# Substitutions in a minibinder against a CopG family protein

The target is a ribbon-helix-helix protein of the CopG family from a Candidatus Bathyarchaeota archaeon.

Target sequence: MGTTRKEPRTPTKQHKARTHVSLRLHTDVYEKLKKEAKEKQISVSDIASQGIRRYVDWDLPAERFGQVSVPKPVIKLLYEKLDEDEAREVGRKQGEAMTEFATFYYKTASLEKYLDLLDLQSIPSQITYEHTFNGKTHTVILRHNRGLRTSQSLGEALRVMMNSIGRLAIIKETDEQVLATTDKS

Starting binder sequence: SRERRAALEFLRAILEQVRAGGSPSDPPPYDDSASPYVFHIPYRNRAAAIELLELMIRVLERD

Co-folded model of the target and the binder:
């Protein structure tokens, strides 16, 4: 038996390692988890894992990047009232904040770090993030259901971030999508 | 209008926290039925955060 290794077998199988962690919980916390698990007809382990995943995927990025979660109705109302120049100014400010945070947090800024940040932010922002690289051109697609003004803000934020590392991004903005391309450095 | 007043109240509360020199951090509730947008408040640059919040408030106040 000695040592056991996880072996990925095929491209179609997940080979992600799993780690066992034992947690000591206050009894009142455990009882709340047990009640919720019973109501949802899943195990206590499942409900606890869901909560931890939300913390690491949602709360930590928000705290780490200096983000404030703004209620959806507030954001929708704002973007319904913005004109184009205002949407781009909001986007510039957010892009500047992202550039400043990346430099502070990672000690350097690079395309790879910005792609990582965009990926991390997509979960709490409920924006679909895609990135591809074909050997010549990086392509980033952000999809949402929030209208042209949101795309204009996102596009301007991306433009600011790319400019901060000396890259020119070609950006196309539609009602539900931002497409950004930039060449291999 | 009632939505607009609630939005202004929320944004003004955040602005007060930033002006006081604190980080505006109210963790969102863990409620799967409401997924708030993540909105960057650049609190490490307080002047920029104030400018952004004031812009948003001006936009919502007009009309």

All structures and binding effects described here are computed, not measured.

## 1. S35E and Y37E

In a binder loop, Ser35 grazes the target's Lys72, while Tyr37 contacts Lys72, Ile75 and Arg146. The mutant is predicted to bind better and becomes the best design so far. Glu35 forms a salt bridge and a backbone hydrogen bond with Lys72, and Glu37 forms a salt bridge with Arg146. Charge complementarity is the likely reason, though neither substitution is tested alone.

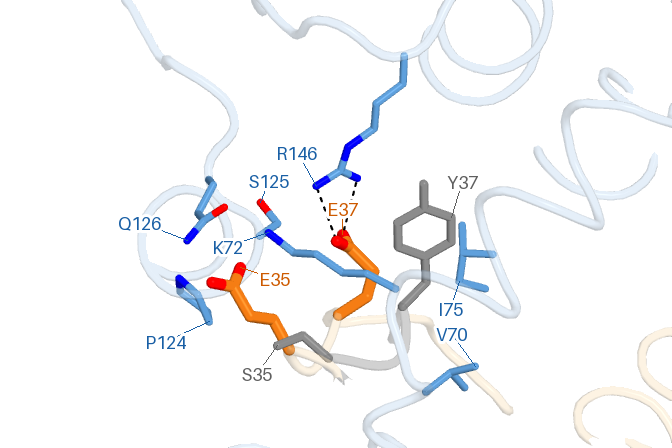
Y37E and S35E near target Lys72 and Arg146, with old side chains gray, new ones orange and target residues blue. These views use one predicted model apiece and draw its polar contacts as dashes; the description keeps to bonds found in a majority of the models.

## 2. E35R and E37Y

These substitutions replace the binder glutamates paired with target Lys72 and Arg146. Predicted binding is weaker. Arg35 finds no stable partner and Tyr37 only skims the surface. Losing both salt bridges and bringing positive charge to a basic patch probably account for this.

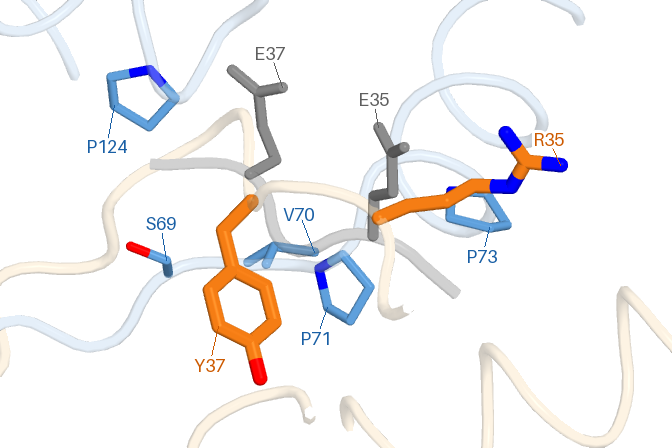
E37Y and E35R near target Val70 and Pro71, with the old binder laid onto the new pose.

## 3. R4A and L52I

Arg4, in the binder's first helix, lies marginally against target Leu77 and Lys81; Leu52, in the second, contacts Val90 and Lys93. The mutant is expected to be a weaker binder. Ala4 remains peripheral, and Ile52 keeps only Lys93. Its branched shape may fit less well, although the contacts give no firm explanation.

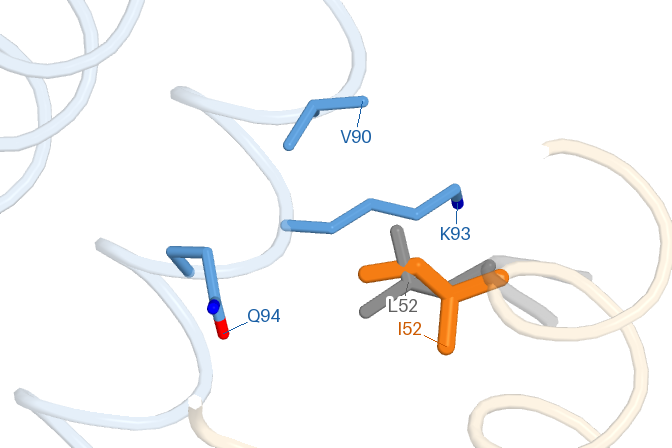
L52I beside target Val90, Lys93 and Gln94.

## 4. S25P and F39M

The binder's loop residue Ser25 has no lasting target contact, while its strand residue Phe39 sits against target Val70, Ile75, Val90 and Gln94. Predicted binding is essentially unchanged, and the substitutions are not kept. Met39 retains Val70 and Ile75, and Pro25 reaches Val68. Methionine may be an adequate hydrophobic substitute, or the proline may offset a loss.

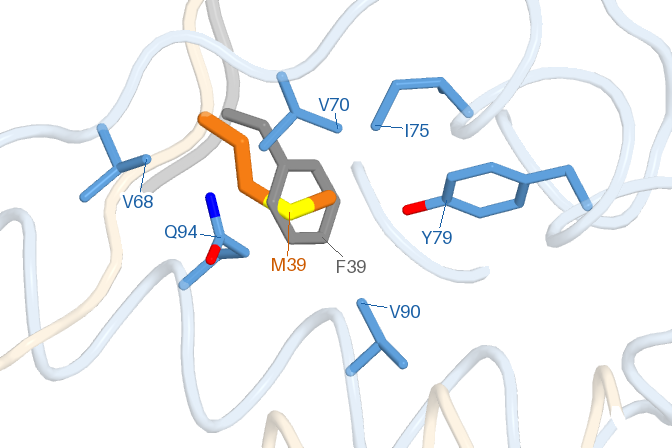
F39M among target Val70, Ile75, Val90 and Gln94.

## 5. Y30K and E35D

The binder's Tyr30 covers target Pro71, Pro73 and Val74 from a loop, and Glu35 pairs with Lys72. The substitutions are predicted to weaken binding greatly. Lys30 leaves the nonpolar patch, and Asp35 loses the salt bridge and backbone bond. Lysine is probably a poor replacement for the ring, and aspartate may be too short despite its charge.

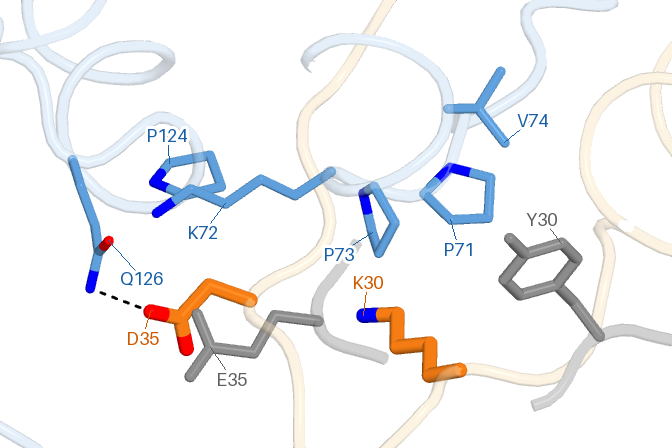
E35D and Y30K near target Pro71, Lys72, Pro73 and Val74.

## 6. V38D and L55H

Val38, just before the binder's strand, contacts target Gln121 and Pro124, and Leu55 in the second helix lies against Glu89. The mutant is predicted to bind worse. Asp38 gains a salt bridge with target Arg54 but gives up Gln121, and His55 shifts to Glu86. The new ion pair apparently does not repay the loss of nonpolar side chains.

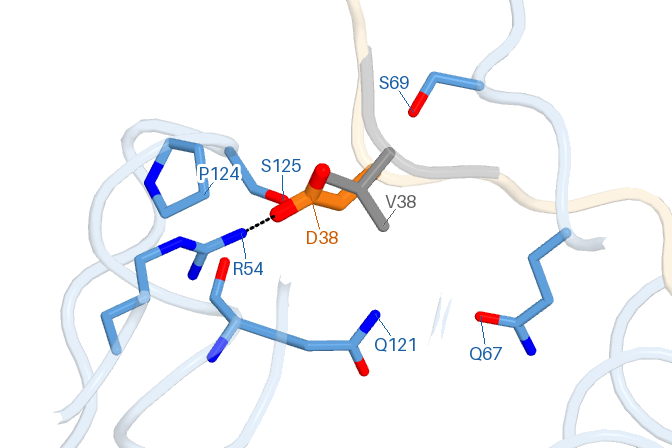
V38D near target Arg54, Gln121 and Pro124.

## 7. E37Y and F39R

The binder's Glu37 pairs with target Arg146, and Phe39 occupies the largely hydrophobic site around Val70, Ile75 and Val90. Predicted binding is weaker, and the binder shifts position. Tyr37 loses the salt bridge, while Arg39 moves to target Gln67, Ser69 and Pro124. The site probably cannot accommodate a charged side chain.

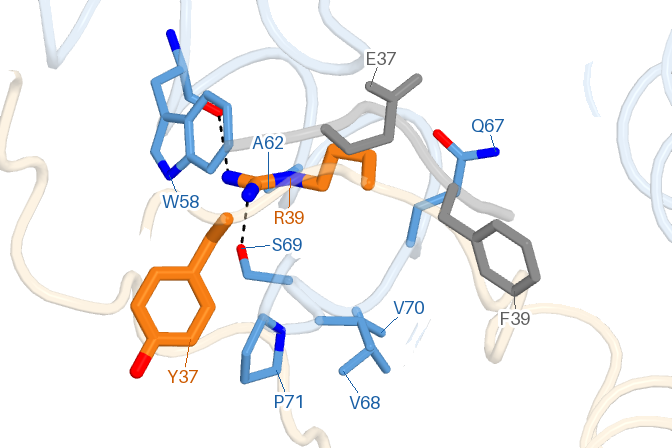
F39R and E37Y near target Gln67, Ser69, Val70 and Pro71.

## 8. F10W and V38P

Phe10, in the binder's first helix, rests on target Val70 and Pro71, and Val38 contacts Gln121 and Pro124. This pair is predicted to strengthen binding, and the mutant becomes the best design so far. Trp10 keeps the same partners, Pro38 adds Ser125, and binder Phe39 gains a backbone hydrogen bond with Val70. The larger ring may cover more surface and proline may stiffen the approach to the strand, but their contributions cannot be separated.

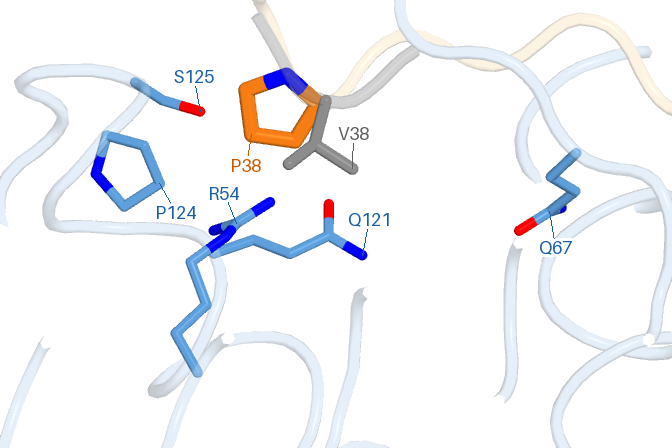
V38P beside target Gln121, Pro124 and Ser125.

## 9. L11P and E37A

Leu11, in the binder's first helix, touches target Val74, while Glu37 engages Val70, Lys72, Ile75 and Arg146. The mutant is expected to be a weaker binder. Neither new residue holds a target contact, and binder Tyr30 loses Pro71 and Pro73. Proline likely distorts the helix, and alanine cannot form the salt bridge.

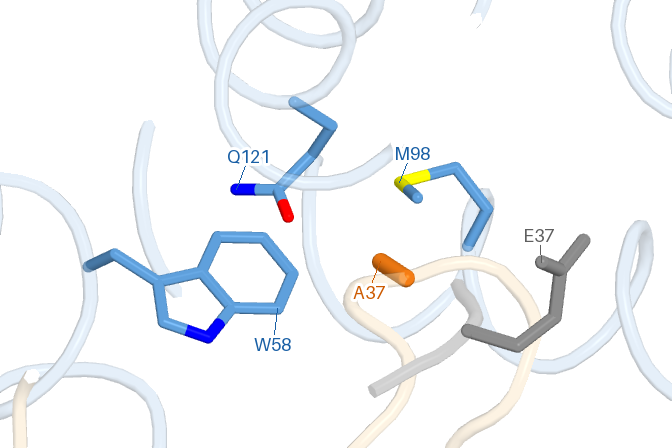
E37A with target Trp58, Met98 and Gln121, the old binder laid onto the new pose.

## 10. P36M and P42R

The binder's loop residue Pro36 brushes target Ser69 through Lys72, and Pro42 in the strand contacts Ala97. The mutant is predicted to bind about equally well and is not carried forward. Met36 settles against Ser69, Val70 and Pro71, whereas Arg42 makes only glancing contacts. A small gain and a small loss may cancel.

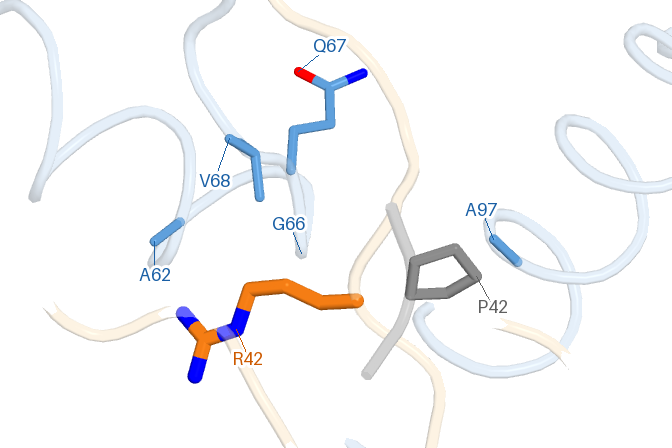
P42R near target Gly66 and Ala97.

## 11. F39Y and V59S

The binder's Phe39 sits in its hydrophobic site, and Val59 in the second helix nestles among target Leu78, Lys81, Leu82 and Glu86. Predicted binding is much weaker. Tyr39 stays in place and hydrogen-bonds to target Tyr79, but Ser59 hardly reaches its neighbors. Lost hydrophobic packing at position 59 is a plausible cause, though burying the tyrosine hydroxyl may also be costly.

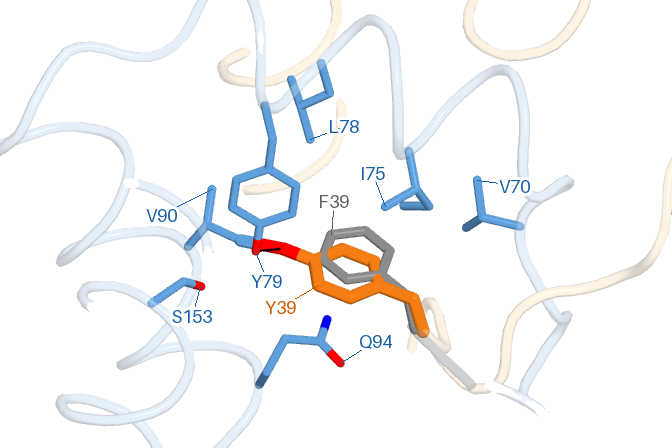
F39Y among target Ile75, Tyr79, Val90 and Gln94.

## 12. F39R and L60R

The substitutions replace the binder's Phe39, which contacts target Val70, Ile75 and Val90, and Leu60, which meets Leu77 from the end of the second helix. The mutant is predicted to bind far worse. No reliable bound arrangement emerges, so its contacts cannot be described. Placing charges at both nonpolar sites is the likely problem.

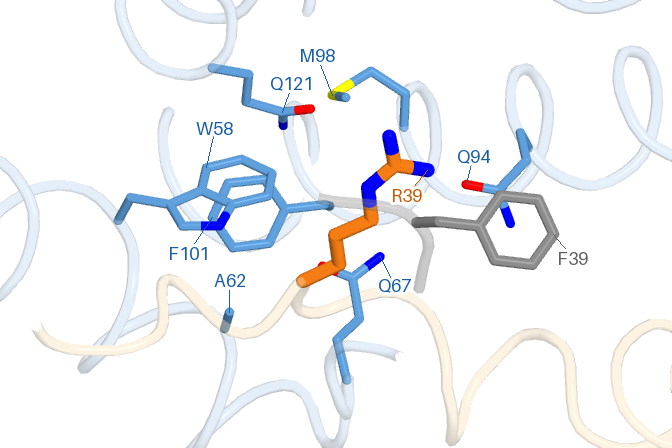
F39R with target Trp58, Gln94, Met98 and Phe101, the mutant laid onto the earlier design's pose.

## 13. E37Q and V59Y

The binder's Glu37 pairs with target Arg146, and Val59 contacts Leu78, Lys81, Leu82 and Glu86. The mutant is expected to be a much weaker binder. Gln37 loses the salt bridge, and binder Glu35 loses its backbone bond to Lys72. Tyr59 leaves Leu78 and Lys81 and reaches Glu89 and Val90, suggesting that the ring is too bulky for valine's place.

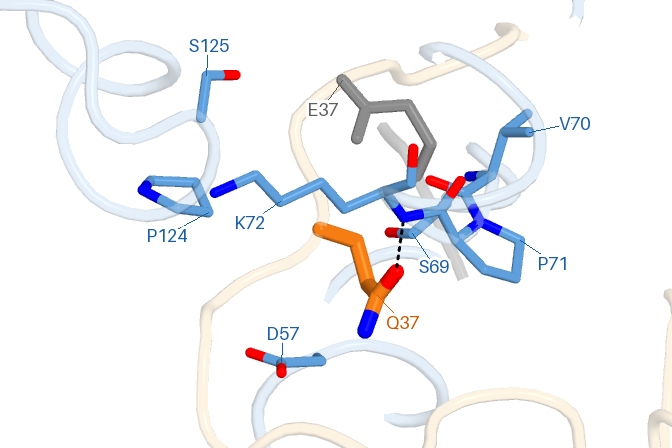
E37Q near target Ser69, Val70, Lys72 and Pro124.

## 14. E35Q and P36V

The binder's Glu35 forms a salt bridge with target Lys72, while Pro36 touches the target only lightly. Predicted binding stays about the same, and the best design so far is retained. Gln35 keeps the backbone bond and packing with Lys72, and Val36 contacts Ser69 and Val70. The charge at position 35 therefore seems dispensable, unless valine compensates.

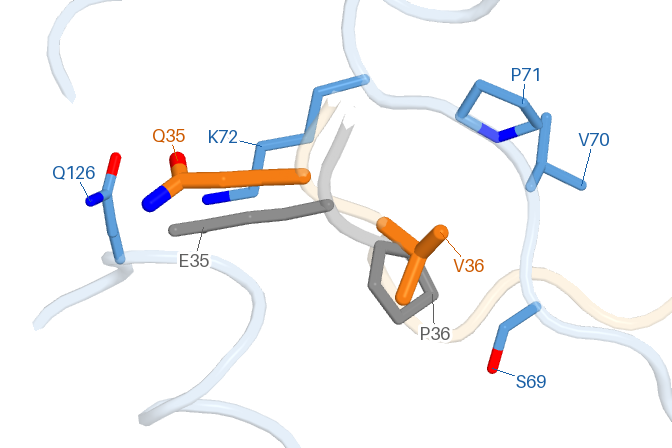
E35Q and P36V near target Ser69, Val70 and Lys72.

## 15. E37K and I41L

The binder's Glu37 pairs with target Arg146, and Ile41 in the strand contacts Val70 and bonds to the Val68 backbone. The substitutions are predicted to weaken binding. Lys37 gains hydrogen bonds to Ser125 and Gln126 but lies close to the positive Lys72 and Arg146. Leu41 touches Val68 without the backbone bond. Repulsion and looser strand pairing may both contribute.

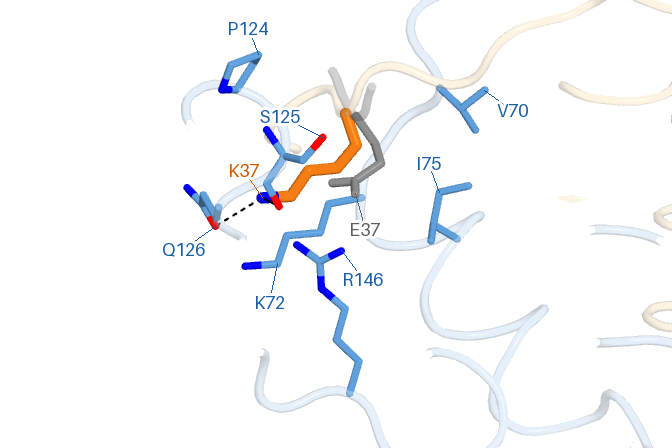
E37K near target Lys72, Ser125, Gln126 and Arg146.

## The final design

The best design overall is mutant 8, which carries F10W, S35E, Y37E and V38P. It is predicted to bind far better than the starting design, and its interface is modelled with confidence.

Final binder sequence: SRERRAALEWLRAILEQVRAGGSPSDPPPYDDSAEPEPFHIPYRNRAAAIELLELMIRVLERD

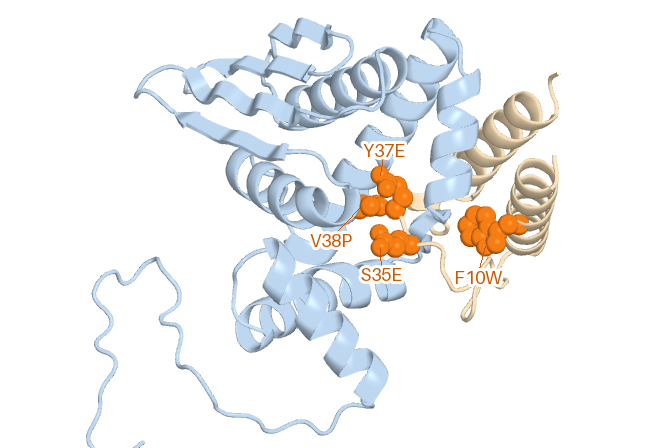
The final complex, with the target pale blue, the binder pale orange and side chains that differ from the start as orange spheres.

## What the predictions favor

The predictions favor a binder whose loop and strand, from position 35 to 43, form backbone hydrogen bonds along target Gly66 to Lys72. Glutamate is preferred at binder position 37, facing target Arg146, while position 35 accepts glutamate or, apparently, glutamine against Lys72. Position 39 suits phenylalanine, or possibly methionine, against target Val70 and Ile75, with proline favored just before it.

Nonpolar packing surrounds this segment. The binder's Trp10, Leu11 and Tyr30 cover target Val70, Pro71, Pro73 and Val74. In its second helix, Leu52 and Leu55 lie against target Lys93 and Glu89, while a compact Val59 and Leu60 meet Leu78 and Leu77.

The predictions argue against positive charge at binder positions 35 and 37, charged residues at 30, 38, 39 and 60, proline at 11, and either a small polar or a bulky aromatic residue at 59. Because every substitution is made as part of a pair, these preferences for individual positions remain inferences.